Biochemist: The target is a bacterial DUF4442 domain-containing protein: MVQVPMIGYLAPKVIELNEHRCEILIPLRRRSRNHLSSMYFGALCVGADCAGGLIAFEEAARSEIPVSIVFKSIRGDFLKRPEADVHFVCEDGKKTRTLIELAVASGERKEQAVEILAYTTNPNKEIVARFELMLSVKARKKS

The starting minibinder is: DRVLDELNYLLDKFASGELTAEEVDREFQALLDYLEAEGSEESKQAIRHVEAFKGFIARWVANQ

Predicted structure:
């Protein structure tokens, strides 16, 4: 319930989506800002989930065999205070495609971490956080 | 990318509450129907983008 209002509150925008890379922008607005004028850690987690999630579903759409995608966990390292709009980039598209192909070929659940980097660009590009999403994939069968 | 712009528009309307998850899903399906009928290689690429957004939003809804 709360999750849907939270994503709406953050106004995420997909800047790029292709077979290699997904980039998400979350603007630093009063809605995403904590009392120290920095983006909430929870907002950073949502941005990372969007970036890793969208590219995973993009790669899953390539599979003729339907797959089940689960994100079992998220880990994040907060490196700098994000005091501007934050970009979230996942560049693990090919790695994810390989994982999906292995899951389909074997019929077994396959898992790997994908990395998302969060950065600001104003005035210079600075990495503000690093995330790992644990991606778990299995070929779908009727239950 | 015109398809990505449309998908961001729909994501924005879902995120703002202006469209319900069901209304957004109908828009995704209408877009898929159009792209499948067109049949070009560019449309096949665009279909993958639509499927990605559709699956992602469905996961968000299911995890409420």
């Amino acid at each position: 319930m709360v999750q849907v209002p939270m994503i709406g509150y953050l106004a995420p925008k997909v800047i790029e989506l292709n077979e290699h890379r997904c980039e998400i922008l979350i603007p630093l607005r009063r809605r995403s800002r904590n009392h120290l004028s920095s983006m909430y850690f929870g907002a950073l987690c949502v941005g990372a989930d969007c970036a890793g999630g969208l590219i995973a579903f993009e790669e899953a759409a390539r599979s003729e065999i339907p797959v089940s995608i689960v994100f079992k966990s998220i880990r994040g390292d907060f490196l700098k205070r994000p005091e501007a709009d934050v970009h979230f980039v996942c560049e693990d598209g090919k790695k994810t495609r390989t994982l999906i192909e292995l899951a389909v070929a074997s019929g077994e659940r396959k898992e790997q971490a994908v990395e998302i980097l969060a950065y600001t660009t104003n005035p210079n590009k600075e990495i503000v956080a690093r995330f790992e999403l644990m991606l778990s994939v299995k070929a779908r069968k009727k239950s | 990318d015109r398809v990505l712009d449309e998908l961001n528009y729909l994501l924005d309307k879902f995120a703002s509450g202006e469209l319900t998850a069901e209304e957004v899903d109908r828009e995704f399906q209408a877009l898929l129907d159009y792209l499948e009928a067109e049949g070009s290689e560019e449309s096949k690429q665009a279909i993958r983008h639509v499927e990605a957004f559709k699956g992602f939003i469905a996961r968000w809804v299911a995890n409420q």

Structural biologist: All structures and effects on binding here are computed predictions, not measurements.

Biochemist: The first step is F56->Y, in binder helix 3, where the phenylalanine rests against target C50, L54 and F57. Does binding survive intact?

Structural biologist: Yes, it is predicted to stay about the same. Tyrosine keeps target C50 and L54 and trades F57 for D49. The starting design remains our reference, the design to beat.

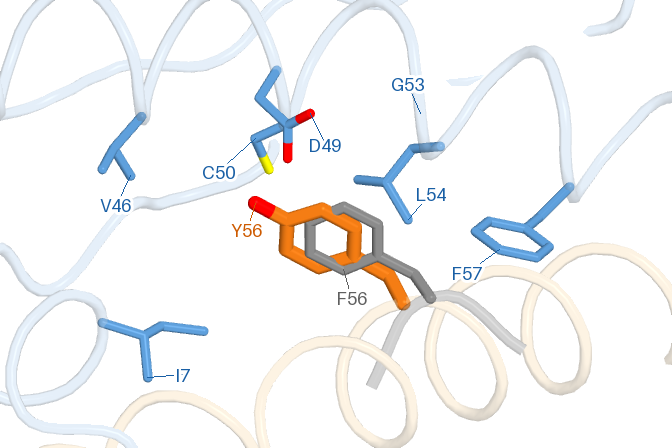
F56->Y near target D49, C50, L54 and F57, with the old side chain gray, the new one orange and target residues blue. These views use one predicted model apiece and draw its polar contacts as dashes; only those that persist from model to model count as bonds in the text.

Biochemist: With F56->M replacing that same ring, does binding go down?

Structural biologist: No, it stays level in the prediction. Methionine touches target C50 and L54 but loses F57, while binder W60 picks up target C50. A flexible hydrophobic chain seems an adequate substitute. The reference stays.

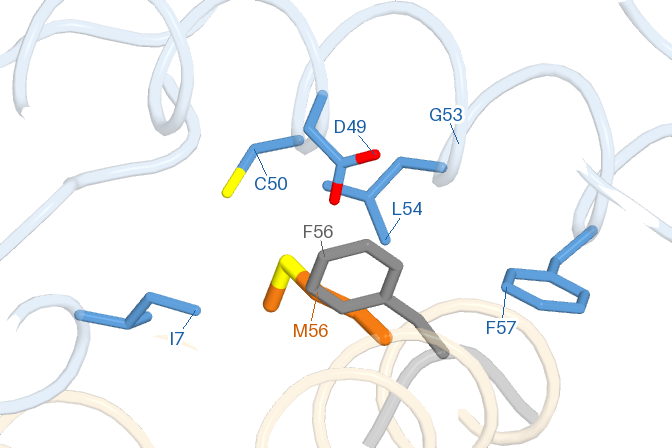
F56->M beside target C50, L54 and F57.

Biochemist: In helix 1, binder L4 touches target V14, and binder A15 touches target G8. L4->M + A15->S: gain, loss, or wash?

Structural biologist: A predicted wash, so neither mutation is kept. Methionine adds target L17 to V14, and serine stays against G8. Elsewhere, binder W60 gains target M6, while binder H49 loses its hydrogen bond to target E58.

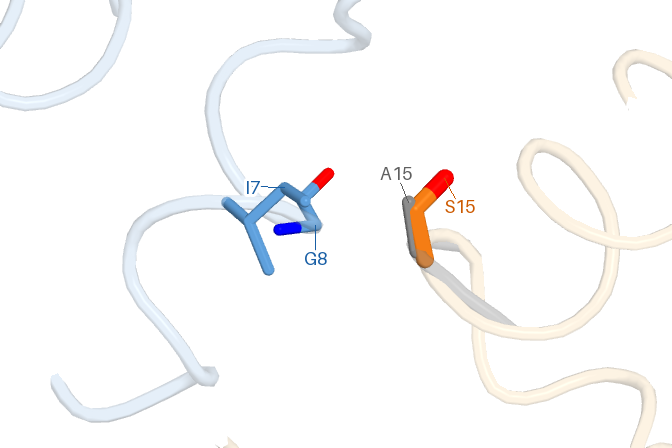
A15->S beside target I7 and G8.

Biochemist: The binder's terminal Q64 only grazes target Q3 and V4. Is Q64->L likely to reinforce the interaction?

Structural biologist: No, the prediction leaves it as is, and the reference stands. Leucine just brushes target V4, although binder A15 gains target I7. The tail probably buries too little for hydrophobicity to pay.

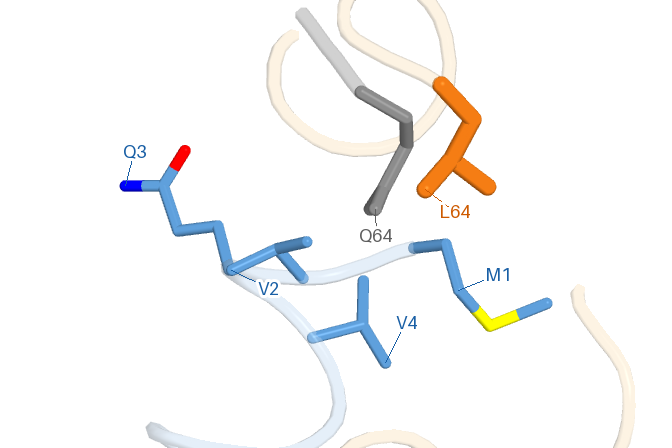
Q64->L near target Q3 and V4.

Biochemist: Binder H49, in helix 3, lies against target L17 and hydrogen-bonds to its backbone and to target E58. Does binding survive H49->Y intact?

Structural biologist: No, it is predicted to weaken, so histidine stays. Tyrosine keeps the backbone bond and touches target L17, N18 and E58, but no longer hydrogen-bonds to E58. Binder R48 gains a salt bridge to that glutamate, apparently without compensating. The larger ring may fit less well.

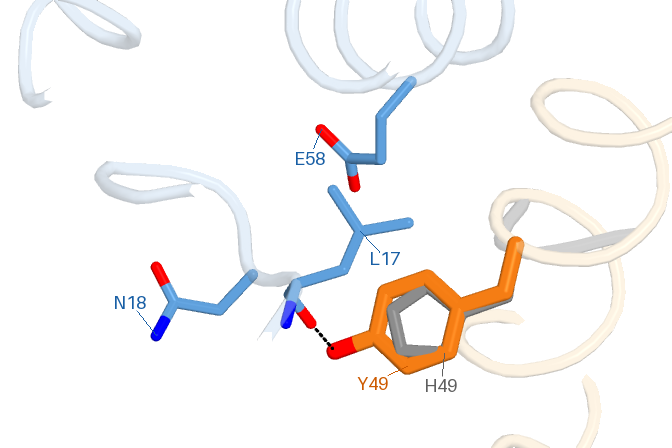
H49->Y among target L17, N18 and E58.

Biochemist: Next door, binder R48 leans on target A61 and R62, putting positive charges close together. After R48->Y, does binding go down?

Structural biologist: No, predicted binding goes up, and this becomes the reference. Tyrosine covers the same residues, plausibly without the repulsion. Binder Q45 also gains a hydrogen bond to target R62, and binder A15 reaches target I7.

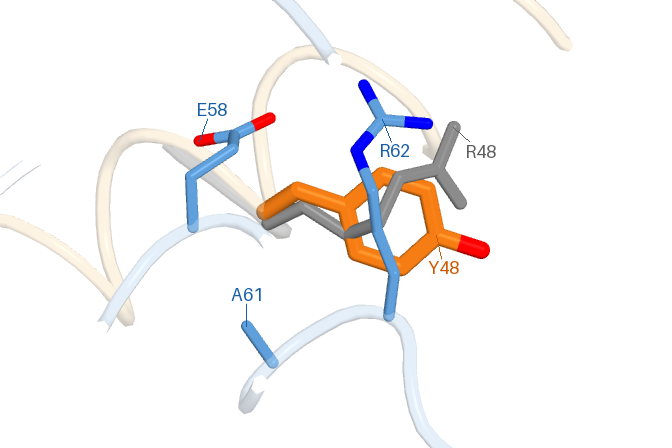
R48->Y beside target E58, A61 and R62.

Biochemist: Now carrying Y48, take L4->G, which removes the side chain resting on target V14. Gain, loss, or wash?

Structural biologist: A predicted loss, so leucine stays. Glycine makes no lasting contact, and binder H49 loses its bond to the target L17 backbone. Lost hydrophobic packing could explain it, as could glycine's tendency to loosen helices.

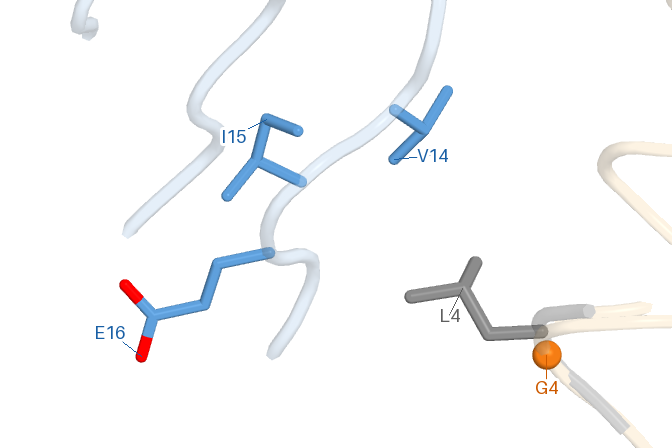
L4->G near target V14, I15 and E16.

Biochemist: In the reference, binder H49 still bonds to target E58 and the L17 backbone. Is H49->Y likely to reinforce the interaction with binder Y48 alongside?

Structural biologist: No, it is predicted to undermine it severely, and is dropped. Tyrosine touches target L17, N18 and E58 but makes neither hydrogen bond. In both backgrounds, this spot seems to suit the compact, polar histidine better.

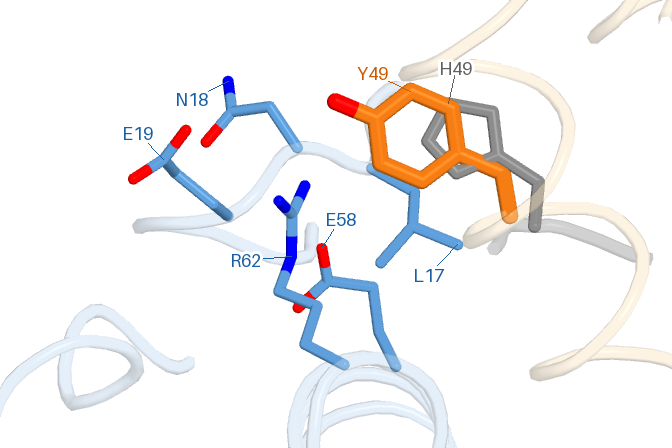
H49->Y with target L17, N18, E58 and R62.

Biochemist: Binder F56 currently contacts target C50 and L54. Does binding survive F56->E intact?

Structural biologist: Yes, roughly intact in the prediction, with the reference unchanged. Glutamate meets target G53 and L54, close to the similarly negative D49. Binder R59 gains a hydrogen bond to that aspartate's backbone, and binder W60 reaches target C50, which may offset the repulsion.

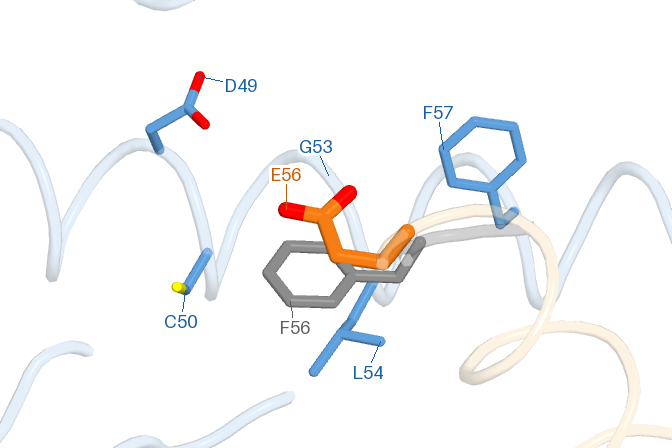
F56->E near target D49, G53 and L54.

Biochemist: Binder Y48 covers target A61 and R62. After Y48->E, does binding go down?

Structural biologist: Yes, predicted binding falls sharply, so tyrosine stays. Glutamate forms a salt bridge with target R62, but loses A61 and sits near the negative E58. Binder Q45 also loses its bond to target R62. With both charges nearby on the target, a neutral ring probably fits better than either charged residue.

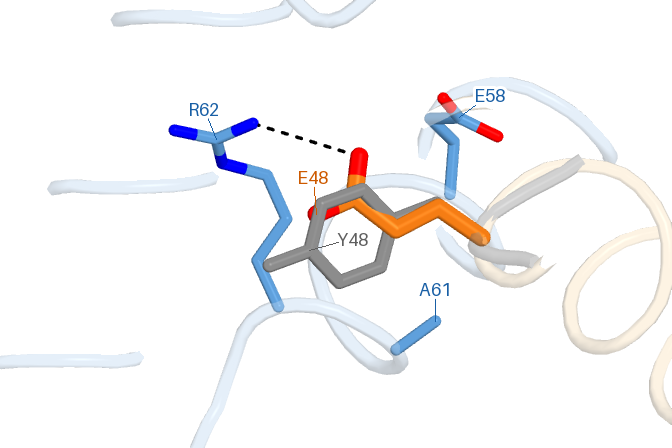
Y48->E beside target E58, A61 and R62.

Biochemist: Binder N8, in helix 1, touches target V14 and hydrogen-bonds to its backbone, while binder H49 holds target L17 and E58. N8->M + H49->L: gain, loss, or wash?

Structural biologist: A large predicted loss, and the pair is discarded. The binder can no longer be placed reliably, so its new contacts are unknown. Neither replacement side chain can make the old hydrogen bonds, which may matter, but the blame cannot be divided.

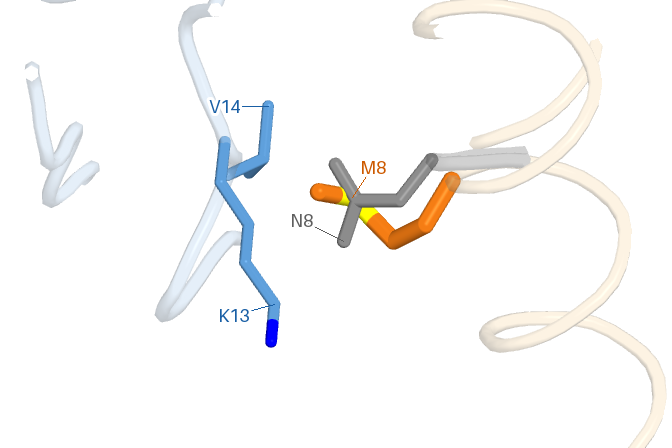
N8->M near target K13 and V14, with the variant overlaid on the earlier design's pose.

Biochemist: Binder L4 meets target V14, and binder Y48 meets target A61 and R62. Is L4->F + Y48->N likely to reinforce the interaction?

Structural biologist: No, the prediction is much weaker, and the reference holds. Phenylalanine spreads across target V14, I15, E16 and L17, but asparagine only skims E58, A61 and R62, and binder Q45 loses its bond to target R62. Losing the tyrosine is a plausible cause, though neither mutation is tested alone.

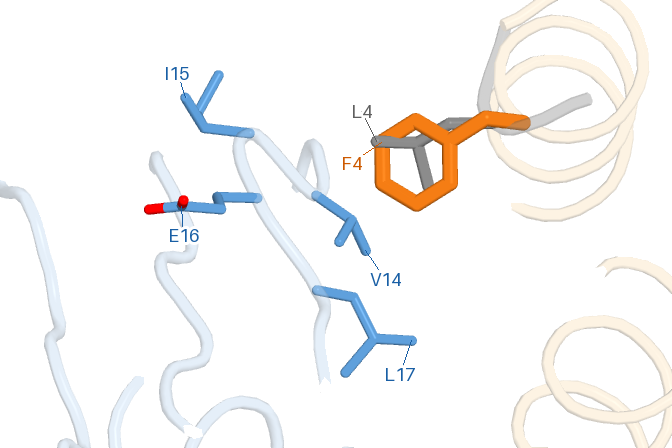
L4->F along target V14, I15, E16 and L17.

Biochemist: Binder F53, in helix 3, nestles among target V14, L17 and L54. Does binding survive F53->W intact?

Structural biologist: No, it is predicted to weaken greatly, so phenylalanine stays. Tryptophan keeps target V14 and L54 but loses L17. Other contacts shift: binder A15 moves from target I7 to A11, and binder F14 and F56 gain target G8 and I7, respectively. The bigger ring may overfill this hydrophobic patch and displace the binder.

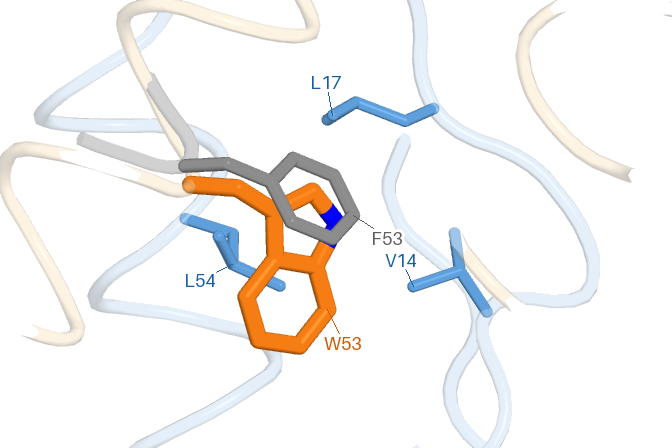
F53->W among target V14, L17 and L54.

Biochemist: Binder N8 bonds to the target V14 backbone, and binder G55, in helix 3, hardly reaches target F57. N8->G + G55->A: gain, loss, or wash?

Structural biologist: A computed wash, and neither is kept. Glycine gives up the hydrogen bond and only grazes target V14, while alanine settles against F57. Binder L4 gains target L17, binder F56 gains target D49 and F57, and binder H49 loses its bond to the target backbone. Gains and losses may cancel.

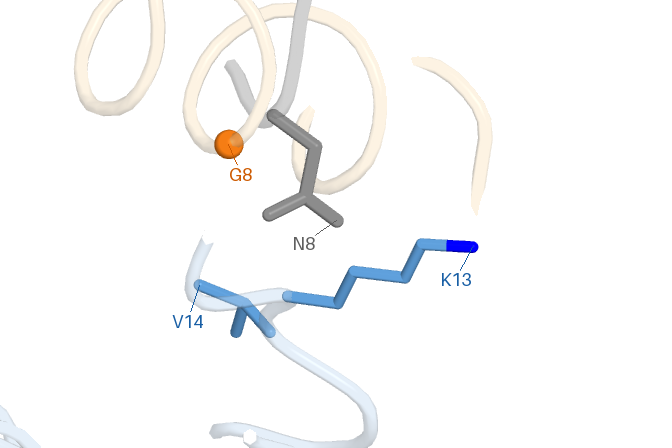
N8->G beside target K13 and V14.

Biochemist: In helix 3, binder Q45 hydrogen-bonds to target R62, while binder R59 forms a salt bridge with target D49 and touches F57 and F71. After Q45->E + R59->N, does binding go down?

Structural biologist: No, it is predicted to go up, and both mutations enter the reference. Glutamate makes a salt bridge with target R62. Asparagine retains only target F57, and binder H49 loses its bond to the target L17 backbone. The new charge pair may outweigh those losses, but neither mutation can claim the credit alone.

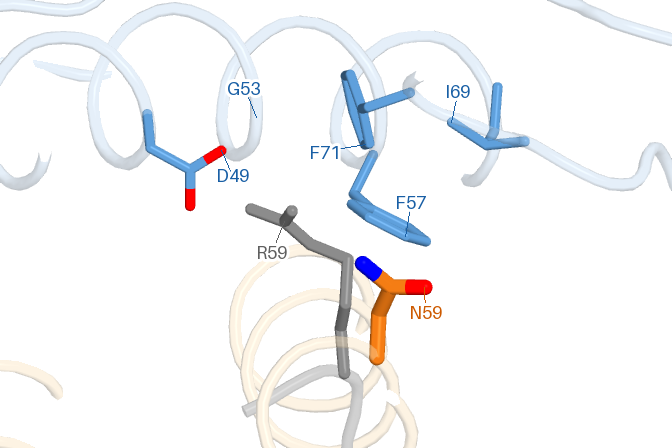
R59->N near target D49, F57 and F71.

Biochemist: Binder F56 now lies against target C50, G53, L54 and F57. Is F56->Y likely to reinforce the interaction here?

Structural biologist: No, predicted binding is left about as is, and phenylalanine stays. Tyrosine keeps those contacts and adds a hydrogen bond to target D49, which perhaps only repays the cost of taking both groups out of water.

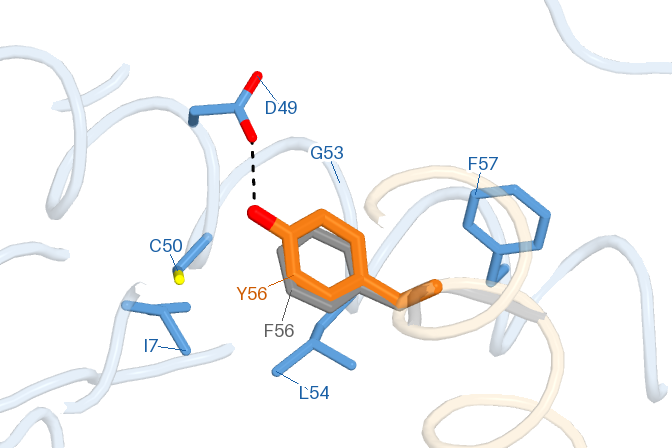
F56->Y with target D49, C50, G53, L54 and F57.

Biochemist: Binder A15 rests on target I7. Does binding survive A15->G intact?

Structural biologist: Yes, essentially intact in the prediction, leaving the reference unchanged. Glycine only brushes target V4, P5, I7 and G8, suggesting that the alanine's methyl contributes little.

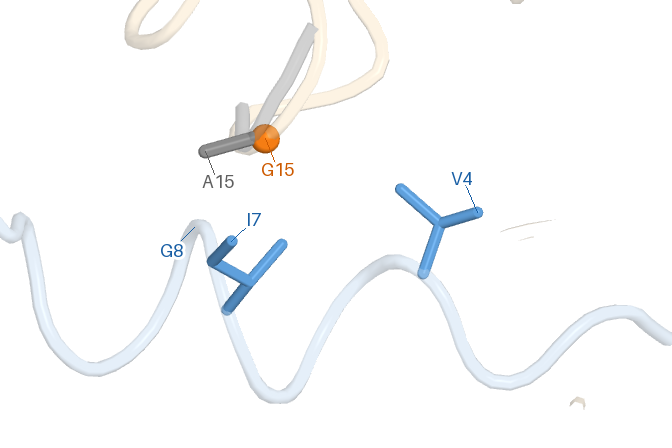
A15->G near target V4, I7 and G8.

Biochemist: Which design comes out best overall?

Structural biologist: The one carrying Q45->E + R48->Y + R59->N, predicted to be far better than the start, with a confidently modelled interface: DRVLDELNYLLDKFASGELTAEEVDREFQALLDYLEAEGSEESKEAIYHVEAFKGFIANWVANQ

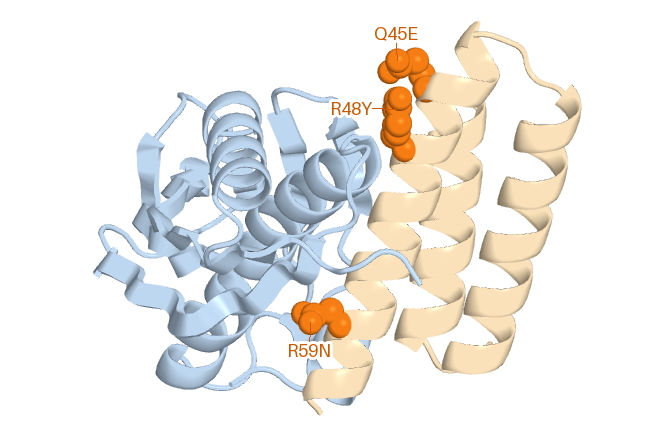
The final complex, with the target pale blue, the binder pale orange and the side chains from Q45->E + R48->Y + R59->N as orange spheres.

Biochemist: So what does this target want from a binder?

Structural biologist: The predictions favor well-fitted hydrophobic packing on target V14, L17 and L54, with phenylalanine at binder position 53 and a side chain such as leucine at 4. They favor a neutral aromatic at binder 48, over target A61 and R62, and histidine at binder 49, between target L17 and E58. Binder E45, paired with target R62, is favored together with binder N59.

Binder N8 bonds to the target V14 backbone, though it is dispensable alongside G55->A. Binder A52 touches target F57 and E58, and binder W60 touches target I7 and V46, but neither is varied, so their needs are unknown. Binder positions 15, 56 and 64 tolerate the replacements tried.

The predictions argue against larger rings at binder 49 and 53, glycine at 4, either charge at 48, and making 8 and 49 hydrophobic together.